# Antibody Fv edits against an Acinetobacter DUF551 domain-containing protein

The target is a DUF551 domain-containing protein from Acinetobacter.

Target sequence: MEWISVENCLPPVGIPLLLYGQLGFDHGPTQFEGQYSENRGFEGMWASASLVTHWMIRPENPVEKN

Starting Fv, numbered sequentially along each chain: VH: QVQLVQSGAEVKKPGSSVKVSCKASGGSSSNKIISWVRQAPGQGLEWMGGIITTEGTANYAQKFQGRVTITADESTSTAYMELSSLRSEDTAVYYCARSDPVGGDGYAFHIWGQGTMVTVSS VL: DIQMTQSPSTLSASVGDRVTITCRASQSISDYLAWYQQKPGKAPKLLIYKADSLESGVPSRFSGSGSGTEFTLTISSLQPDDFATYYCQQSYIAPFTFGGGTKVEIK

Structure prediction before any mutation:
């Protein structure tokens, strides 16, 4: 799993991501859950995001059997 | 068109727990937030927390941290809110609501469940 | 947590009046502000999102404005169906807090 620079490529629209950038009122860059959309660009799942520099596809949760 | 249907009214004793369900029907709920909002009789609206339904990640308001547990079962399109150590002040209507943080809507709640009355009395 | 202060708490008006409700955030929330209408015994209904965007199916007499910390909901000509309680909500950062509500009553 590697962080992808937004300068190299952008993620698919509407899929779960981990993002690296500014989240809400945070002082410096941090990682957080989010998505990418054509209209809004990158946004966090729980707060407005800005200055997103890197992304990766969010890993799937561990699978439990029935 | 998506609908949220909640479980029925509950009467509980102080110190017990309640678990309310919220089933999404009529559409996809992938990568949406299901939030829980309560309203005590004659009072305003209070966000309790929410969950990203496809990922199971929950976020809780500080006031409820430690007493509320929000979960989701993606296979049944159902979210759950469990509130423990109930007090009389927890008597309220509990709503579930859905938002799409990256759909251009800015986390607004476009779809609400019908509400579930929880009464806490001895 | 961002506090949302809504005013007035109660407003008396007649059919046809122009009604204005204000909402103030304790910190800037950009345009991430929603307005809801609630009638007794019913779930809230979204009217306005992103400060000024009208939700589908909501009458055009409803409008929103503002950004940063000051926001306004306007009903240009009050109708009988509009007597209800109105709530603002910041939608910028969790916890997504609500204003205290404004009850619009018949004069």
């Amino acid at each position: 799993m590697e962080w992808i620079s937004v300068e190299n490529c952008l993620p698919p629209v509407g899929i779960p991501l981990l993002l690296y950038g500014q989240l809400g009122f945070d002082h410096g860059p941090t990682q957080f859950e989010g998505q990418y959309s054509e209209n809004r660009g990158f946004e966090g799942m729980w707060a407005s995001a800005s200055l997103v520099t890197h992304w990766m596809i969010r890993p799937e949760n561990p699978v439990e059997k029935n | 068109q998506v609908q949220l249907v909640q479980s029925g009214a509950e009467v509980k004793k102080p110190g017990s727990s309640v678990k309310v369900s919220c089933k999404a029907s009529g559409g996809s709920s992938s990568n949406k937030i299901i939030s829980w909002v309560r309203q005590a009789p004659g009072q305003g609206l209070e966000w309790m927390g929410g969950i990203i339904t496809t990922e199971g990640t929950a976020n809780y308001a500080q006031k409820f941290q430690g007493r509320v547990t929000i979960t989701a079962d993606e296979s049944t399109s159902t979210a759950y809110m469990e509130l423990s150590s109930l007090r009389s002040e927890d008597t309220a209507v509990y709503y579930c609501a859905r938002s799409d943080p990256v759909g251009g809507d800015g986390y607004a709640f476009h779809i609400w469940g019908q509400g579930t009355m929880v009464t806490v009395s001895s | 947590d961002i506090q949302m202060t809504q005013s007035p708490s109660t407003l008396s008006a007649s059919v046809g009046d122009r009604v204005t409700i204000t909402c103030r955030a304790s910190q800037s929330i950009s345009d991430y502000l929603a307005w809801y209408q609630q009638k007794p015994g019913k779930a809230p209904k979204l009217l306005i999102y992103k400060a000024d965007s009208l939700e589908s199916g909501v009458p055009s007499r409803f409008s929103g404005s503002g950004s940063g910390t000051e926001f306004t909901l306007t009903i240009s000509s009050l109708q009988p169906d509009d007597f209800a309680t109105y709530y603002c909500q910041q939608s910028y950062i969790a916890p997504f807090t609500f204003g205290g509500g404004t009850k619009v009553e018949i004069k």

All structures and effects here come from a prediction model, not from measurement, and may not reflect real binding.

## Step 1: VH N59T

Relative to the starting design, VH N59T is predicted to reduce binding. The edit puts a β-branched alcohol in place of an amide in CDR-H2. Neither design docks reliably, so contacts cannot explain the loss, and the start remains the running best.

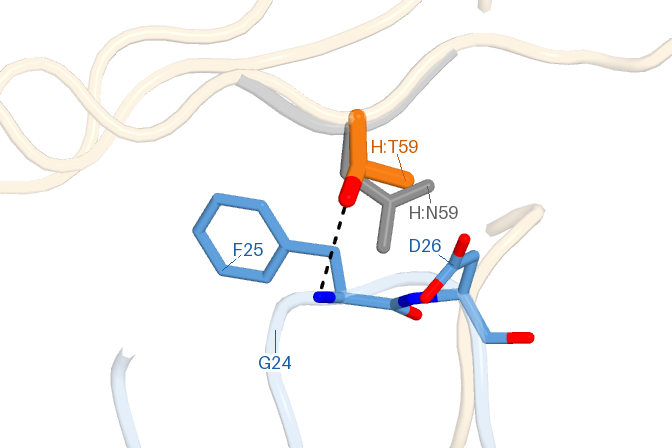
VH N59T with the old binder overlaid on the new pose: old side chain gray, new one orange, and target G24, F25 and D26 blue. Here and below, any dashes link polar atoms that lie close in one sampled model; the description keeps to bonds found in a majority of the models.

## Step 2: VH I33L + VH V102K + VL Y32T

Judged against the running best, these edits confer diminished predicted binding. They shift a branch point in CDR-H1, add a positive charge to CDR-H3 and remove an aromatic ring from CDR-L1. Docking remains uncertain, no single edit can be blamed, and all are dropped.

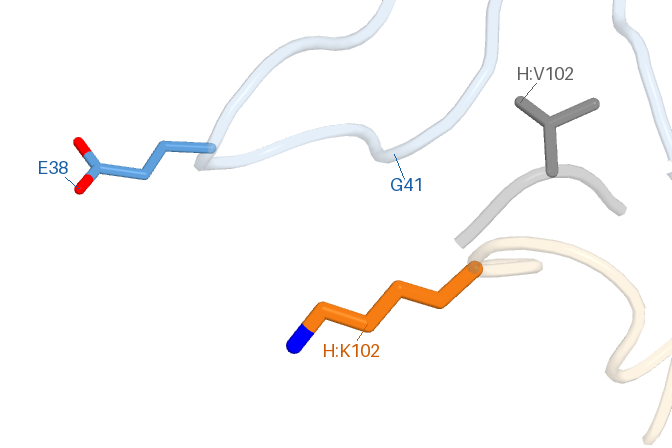
VH V102K near target E38 and G41, with the old binder overlaid on the new pose.

## Step 3: VH Y107T

Computed for VH Y107T: essentially unaltered binding. The small threonine in CDR-H3 only grazes target M45, while the tyrosine has no dependable placement to compare it with. The edit is not kept.

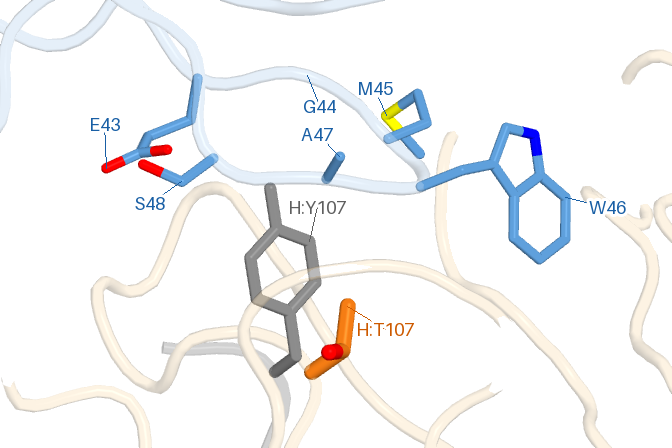
VH Y107T beside target residues E43 to S48.

## Step 4: VH I52V

The model suggests that VH I52V leaves affinity about where it was. Trimming a carbon from this CDR-H2 side chain does not settle the docking, and isoleucine stays.

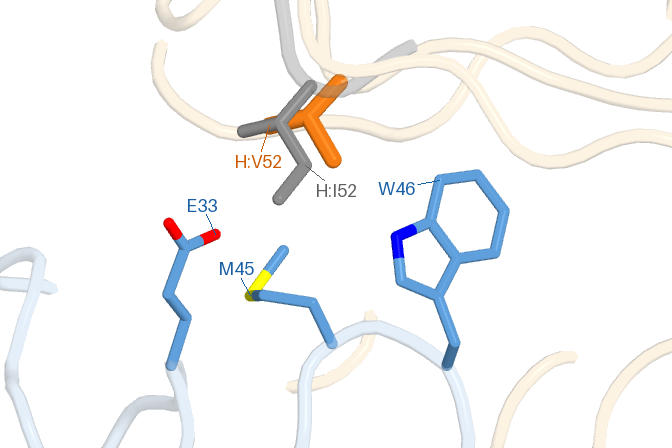
VH I52V with target E33, M45 and W46.

## Step 5: VH I33M + VL I93L

Set against the running best, the VH I33M + VL I93L variant shows inferior predicted binding. Both edits, in CDR-H1 and CDR-L3, keep hydrophobic character but give up β-branching. With no reliable complex the cause is unresolved, and both are discarded.

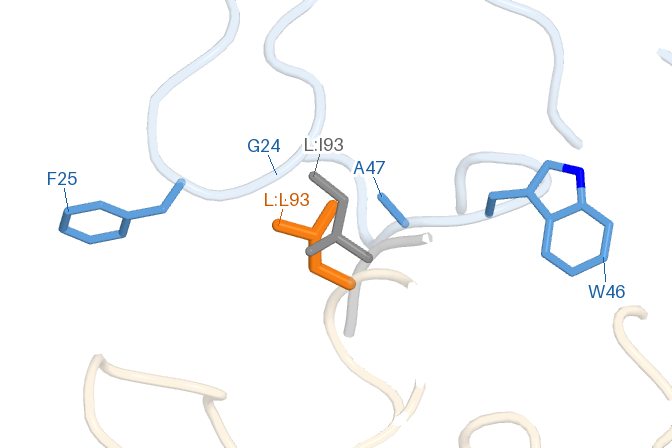
VL I93L with target G24, F25, W46 and A47.

## Step 6: VL Y92N

What VL Y92N does to predicted binding is essentially nothing. A small amide in CDR-L3 leaves the placement of the Fv as uncertain as the tyrosine does. The starting design is still the running best.

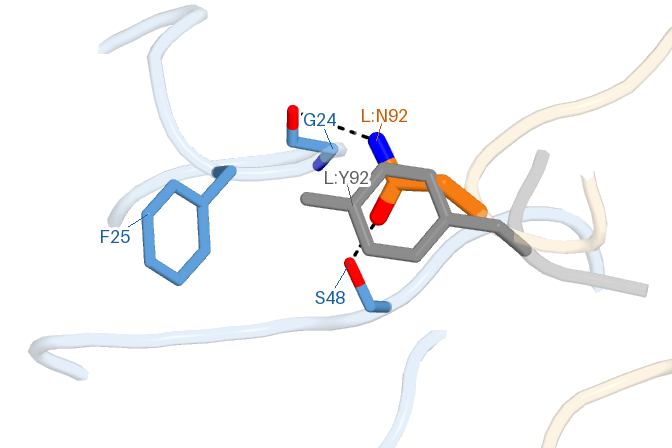
VL Y92N with target G24, F25 and S48.

## Step 7: VH E55T + VL Y92F

Judged against the running best, VH E55T + VL Y92F confers greatly improved predicted binding, and the Fv now adopts a defined pose. In CDR-H2, T55 rests against target P16 and R58, hydrogen-bonds to target E33 and makes a backbone hydrogen bond to target N61. In CDR-L3, F92 lies against target G24, F25 and S48, pairing backbone to backbone with S48.

Removing the glutamate may relieve repulsion from target E33, and losing the tyrosine hydroxyl may suit the nonpolar surface around target F25. Neither edit is tested alone, so they share the credit. Both are carried forward.

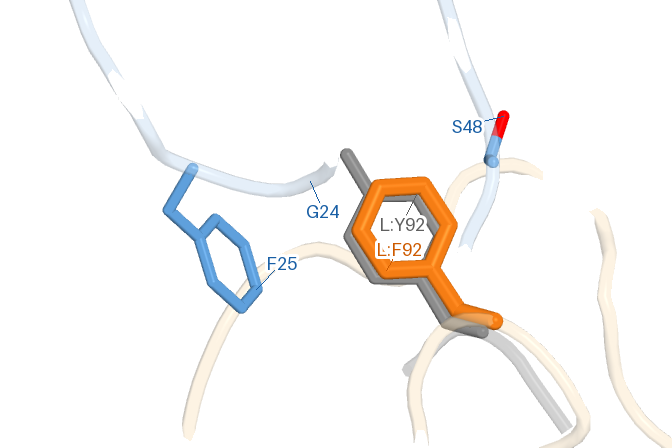
VL Y92F with target G24, F25 and S48.

## Step 8: VH I51R + VH T55S + VL F92N

Computed for these edits: much weaker binding, with no dependable pose. VH I51, only marginally in contact with target W46, becomes long and charged. VH S55 lacks the methyl group that may help threonine fit against target P16, and VL N92 lacks the ring that lay on target F25. Any of these could matter, and none is kept.

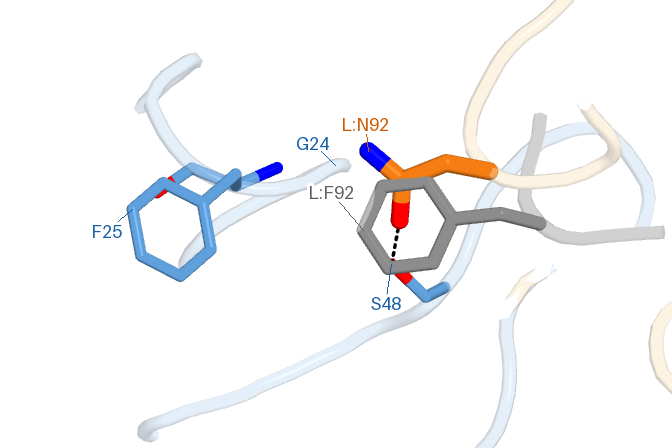
VL F92N with target G24, F25 and S48.

## Step 9: VL D31Q

The model suggests that VL D31Q leaves affinity far lower than before, and the docking becomes unreliable. D31 in CDR-L1 makes only slight contact with target R40, too little to explain the loss directly. Its negative charge may attract the arginine in a way neutral glutamine cannot. Aspartate stays.

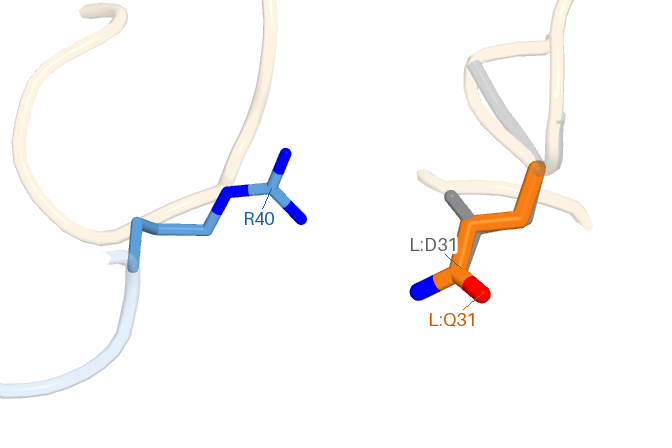
VL D31Q near target R40, with the variant overlaid on the earlier design's pose.

## Step 10: VL S28F + VL F92D

Set against the running best, the VL S28F + VL F92D variant shows inferior predicted binding. F28 in CDR-L1 leans on target F25, which the serine only brushed. D92 keeps contact with F25 and the backbone pairing with target S48, and adds a hydrogen bond to S48, but no longer nestles against target G24 and S48.

Elsewhere, VH Y107 gains contacts with target E43 and S48, while VL I2 and Q27 lose target F25 and VH N31 loses target P16. The new hydrogen bonds apparently do not make up for the disturbed packing. Both edits are dropped.

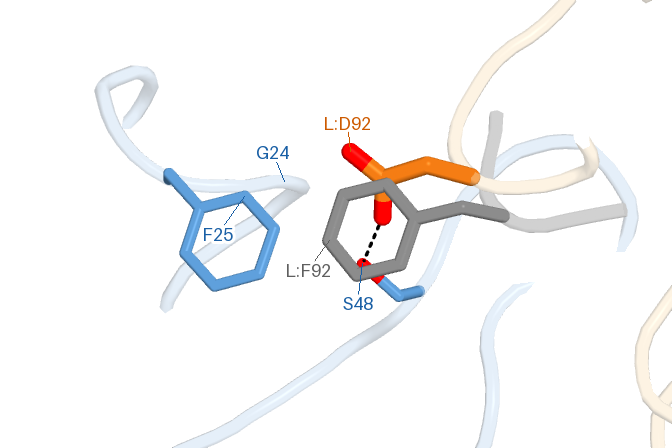
VL F92D with target G24, F25 and S48.

## Step 11: VH G50H

What VH G50H does to predicted binding is reduce it sharply. G50 in CDR-H2 sits at the edge of contact with target W46, and with histidine there the model cannot place the Fv reliably. The glycine probably leaves room that the tryptophan needs, and it is retained.

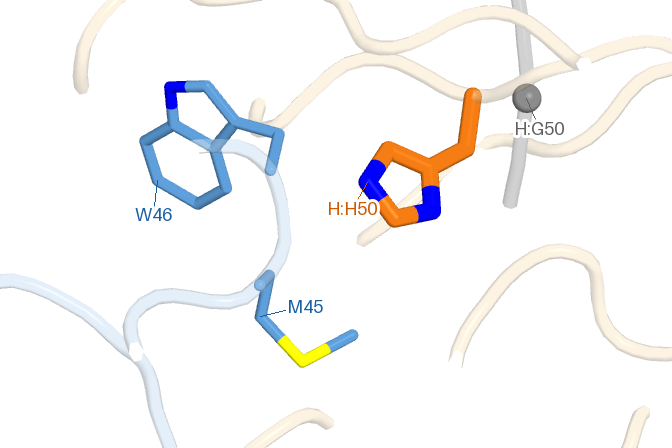
VH G50H with target M45 and W46.

## Step 12: VH Y107R

Judged against the running best, VH Y107R confers greatly improved predicted binding. The tyrosine lies against target M45 and A47 and hydrogen-bonds to the backbone of target G44 and A47. Arginine keeps those bonds and the A47 packing, trades packing on M45 for a bond to its backbone, and forms a salt bridge with target E43.

A long cation with several hydrogen-bond donors appears well matched to an acid flanked by backbone carbonyls. Elsewhere, VH N31 loses a hydrogen bond to target Q35, and an unfavorable approach of VL K50 to target R40 disappears. The edit joins the running best.

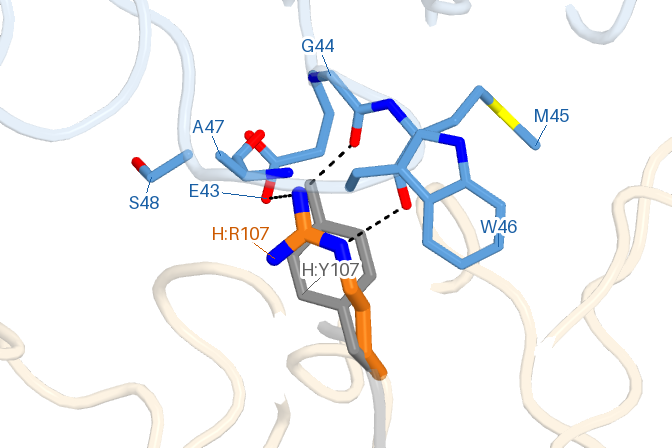
VH Y107R beside target residues E43 to S48.

## Step 13: VH G104T

Computed for VH G104T: practically unaltered binding. Glycine and threonine at this CDR-H3 position both just skim target R40, so the added side chain seems to find little to engage. Glycine stays.

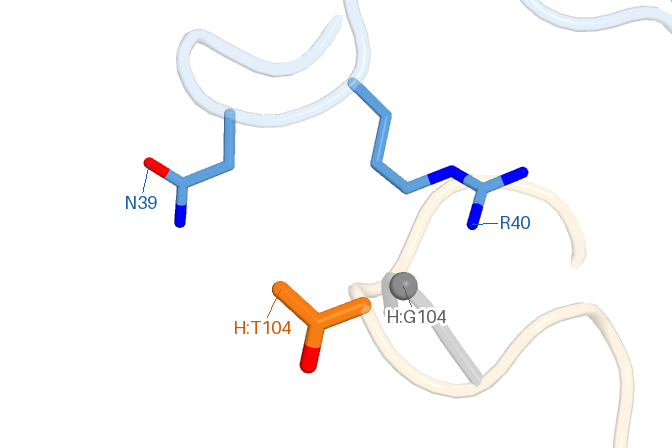
VH G104T with target N39 and R40.

## Step 14: VH I52L + VH A58L + VH P101L

The model suggests that these edits leave affinity higher than before. In CDR-H3, P101 contacts only target M45, whereas L101 also reaches target Q35 and E43. In CDR-H2, L52 keeps target M45 but gives up W46, and position 58 stays peripheral to W46.

The wider reach of L101 is a plausible source of the gain, though it is not isolated. The gain comes despite losing the VH T55 hydrogen bond to target E33, and the packing of VH V102 against target Q35 and of VL A94 against target W46. All three edits are carried forward.

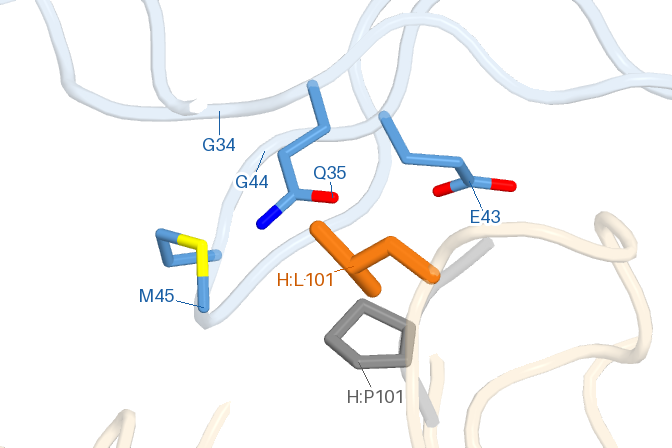
VH P101L with target Q35, E43 and M45.

## Step 15: VH T54S + VH N59I

Set against the running best, the VH T54S + VH N59I variant shows markedly inferior predicted binding. In CDR-H2, S54 loses the threonine's faint contact with target P16, while I59 meets target W46 as the asparagine does. Farther away, VH G103 loses its backbone hydrogen bond to target N39, and VL Y32 its packing against target R40. This suggests a shifted pose, and neither edit is kept.

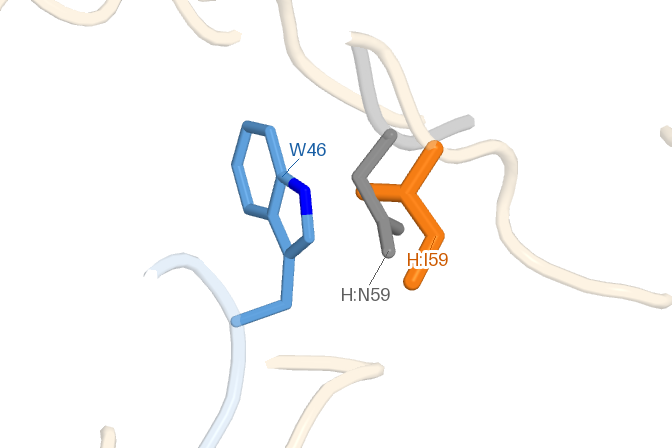
VH N59I beside target W46.

## Step 16: VH N59I + VL S91A

What VH N59I + VL S91A does to predicted binding is reduce it severely. I59 again lies on target W46, and position 91 in CDR-L3 has no stable target contact as either residue. VH V102 gains contact with target G14, but VH I33 loses target M45, VL I2 loses target F25, and the bond from VH G103 to target N39 breaks again.

N59I is the common suspect in this step and the previous one, although it is never tested alone. Together with N59T in step 1, it hints that β-branching fits poorly here. Both edits are discarded.

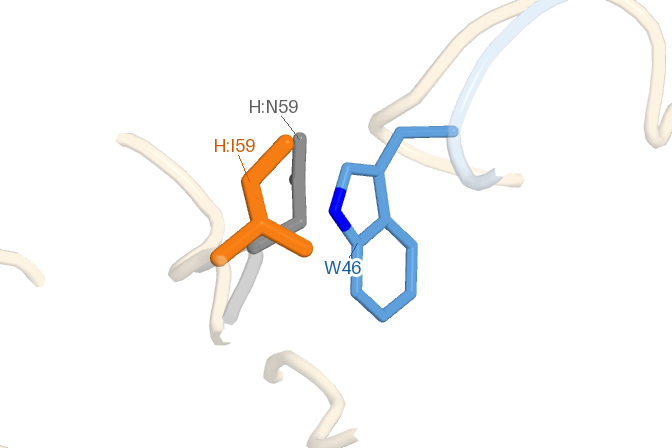
VH N59I with target W46.

## Step 17: VH T55R + VH R107D + VL Y32F

Judged against the running best, these edits confer greatly diminished predicted binding, and the pose becomes uncertain. VH R55 brings a positive charge to where threonine rests on target R58. VH D107 puts an acid where arginine pairs with target E43. VL F32 lacks the hydroxyl of a tyrosine that hydrogen-bonds to target E43 and S48. Each is a plausible liability, but their effects cannot be separated, and none is kept.

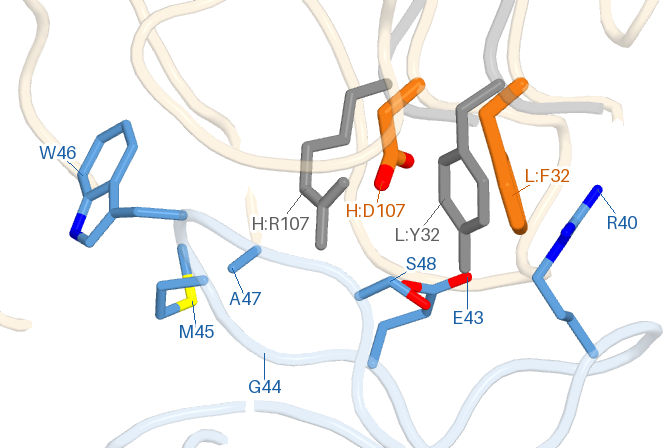
VL Y32F and VH R107D with target R40 and E43 to S48, the variant overlaid on the earlier design's pose.

## The final design and what the target favors

The best design overall comes from step 14 and carries VH I52L + E55T + A58L + P101L + Y107R with VL Y92F. Its predicted binding is far better than that of the start, and its interface is modelled with confidence.

Final sequence: VH: QVQLVQSGAEVKKPGSSVKVSCKASGGSSSNKIISWVRQAPGQGLEWMGGILTTTGTLNYAQKFQGRVTITADESTSTAYMELSSLRSEDTAVYYCARSDLVGGDGRAFHIWGQGTMVTVSS VL: DIQMTQSPSTLSASVGDRVTITCRASQSISDYLAWYQQKPGKAPKLLIYKADSLESGVPSRFSGSGSGTEFTLTISSLQPDDFATYYCQQSFIAPFTFGGGTKVEIK

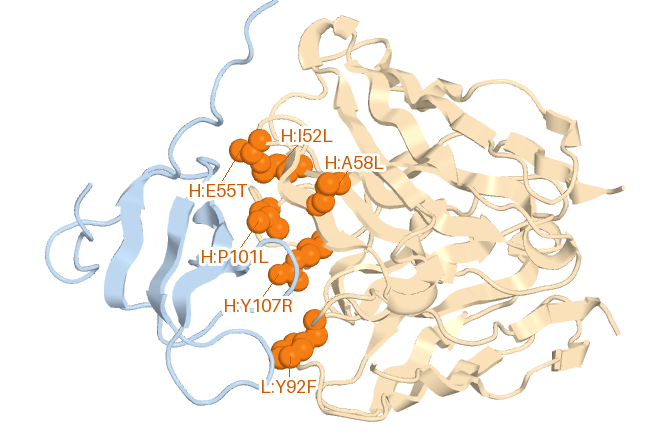
The final complex, with the target pale blue, the binder pale orange and side chains that differ from the start as orange spheres.

The predictions favor nonpolar cover for the target's exposed hydrophobic residues. Target M45 is met by VH I33, L52 and L101, and target W46 by VH I33, T57 and N59 and VL F96. Target F25 is surrounded by VL I2, Q27, F92 and I93, with phenylalanine the best-performing residue seen at position 92.

They also favor complementary charges and hydrogen bonds. The clearest single gain is arginine at VH 107, which engages target E43 and the backbone of G44, M45 and A47. VL D31 forms a salt bridge with target R40 in the final model, and VL Y32 hydrogen-bonds to target E43 and S48. A small neutral threonine suits VH 55, beside target P16 and R58. Backbone hydrogen bonds tie VH 102 to 104 to target E38, N39 and R40, and VL 92 and 94 to target S48 and W46.

On single-edit evidence, the predictions disfavor bulk at VH 50 and loss of the acid at VL 31. Less directly, they argue against β-branched residues at VH 59, polar replacements for VL F92, and like charges facing target E43 or R58.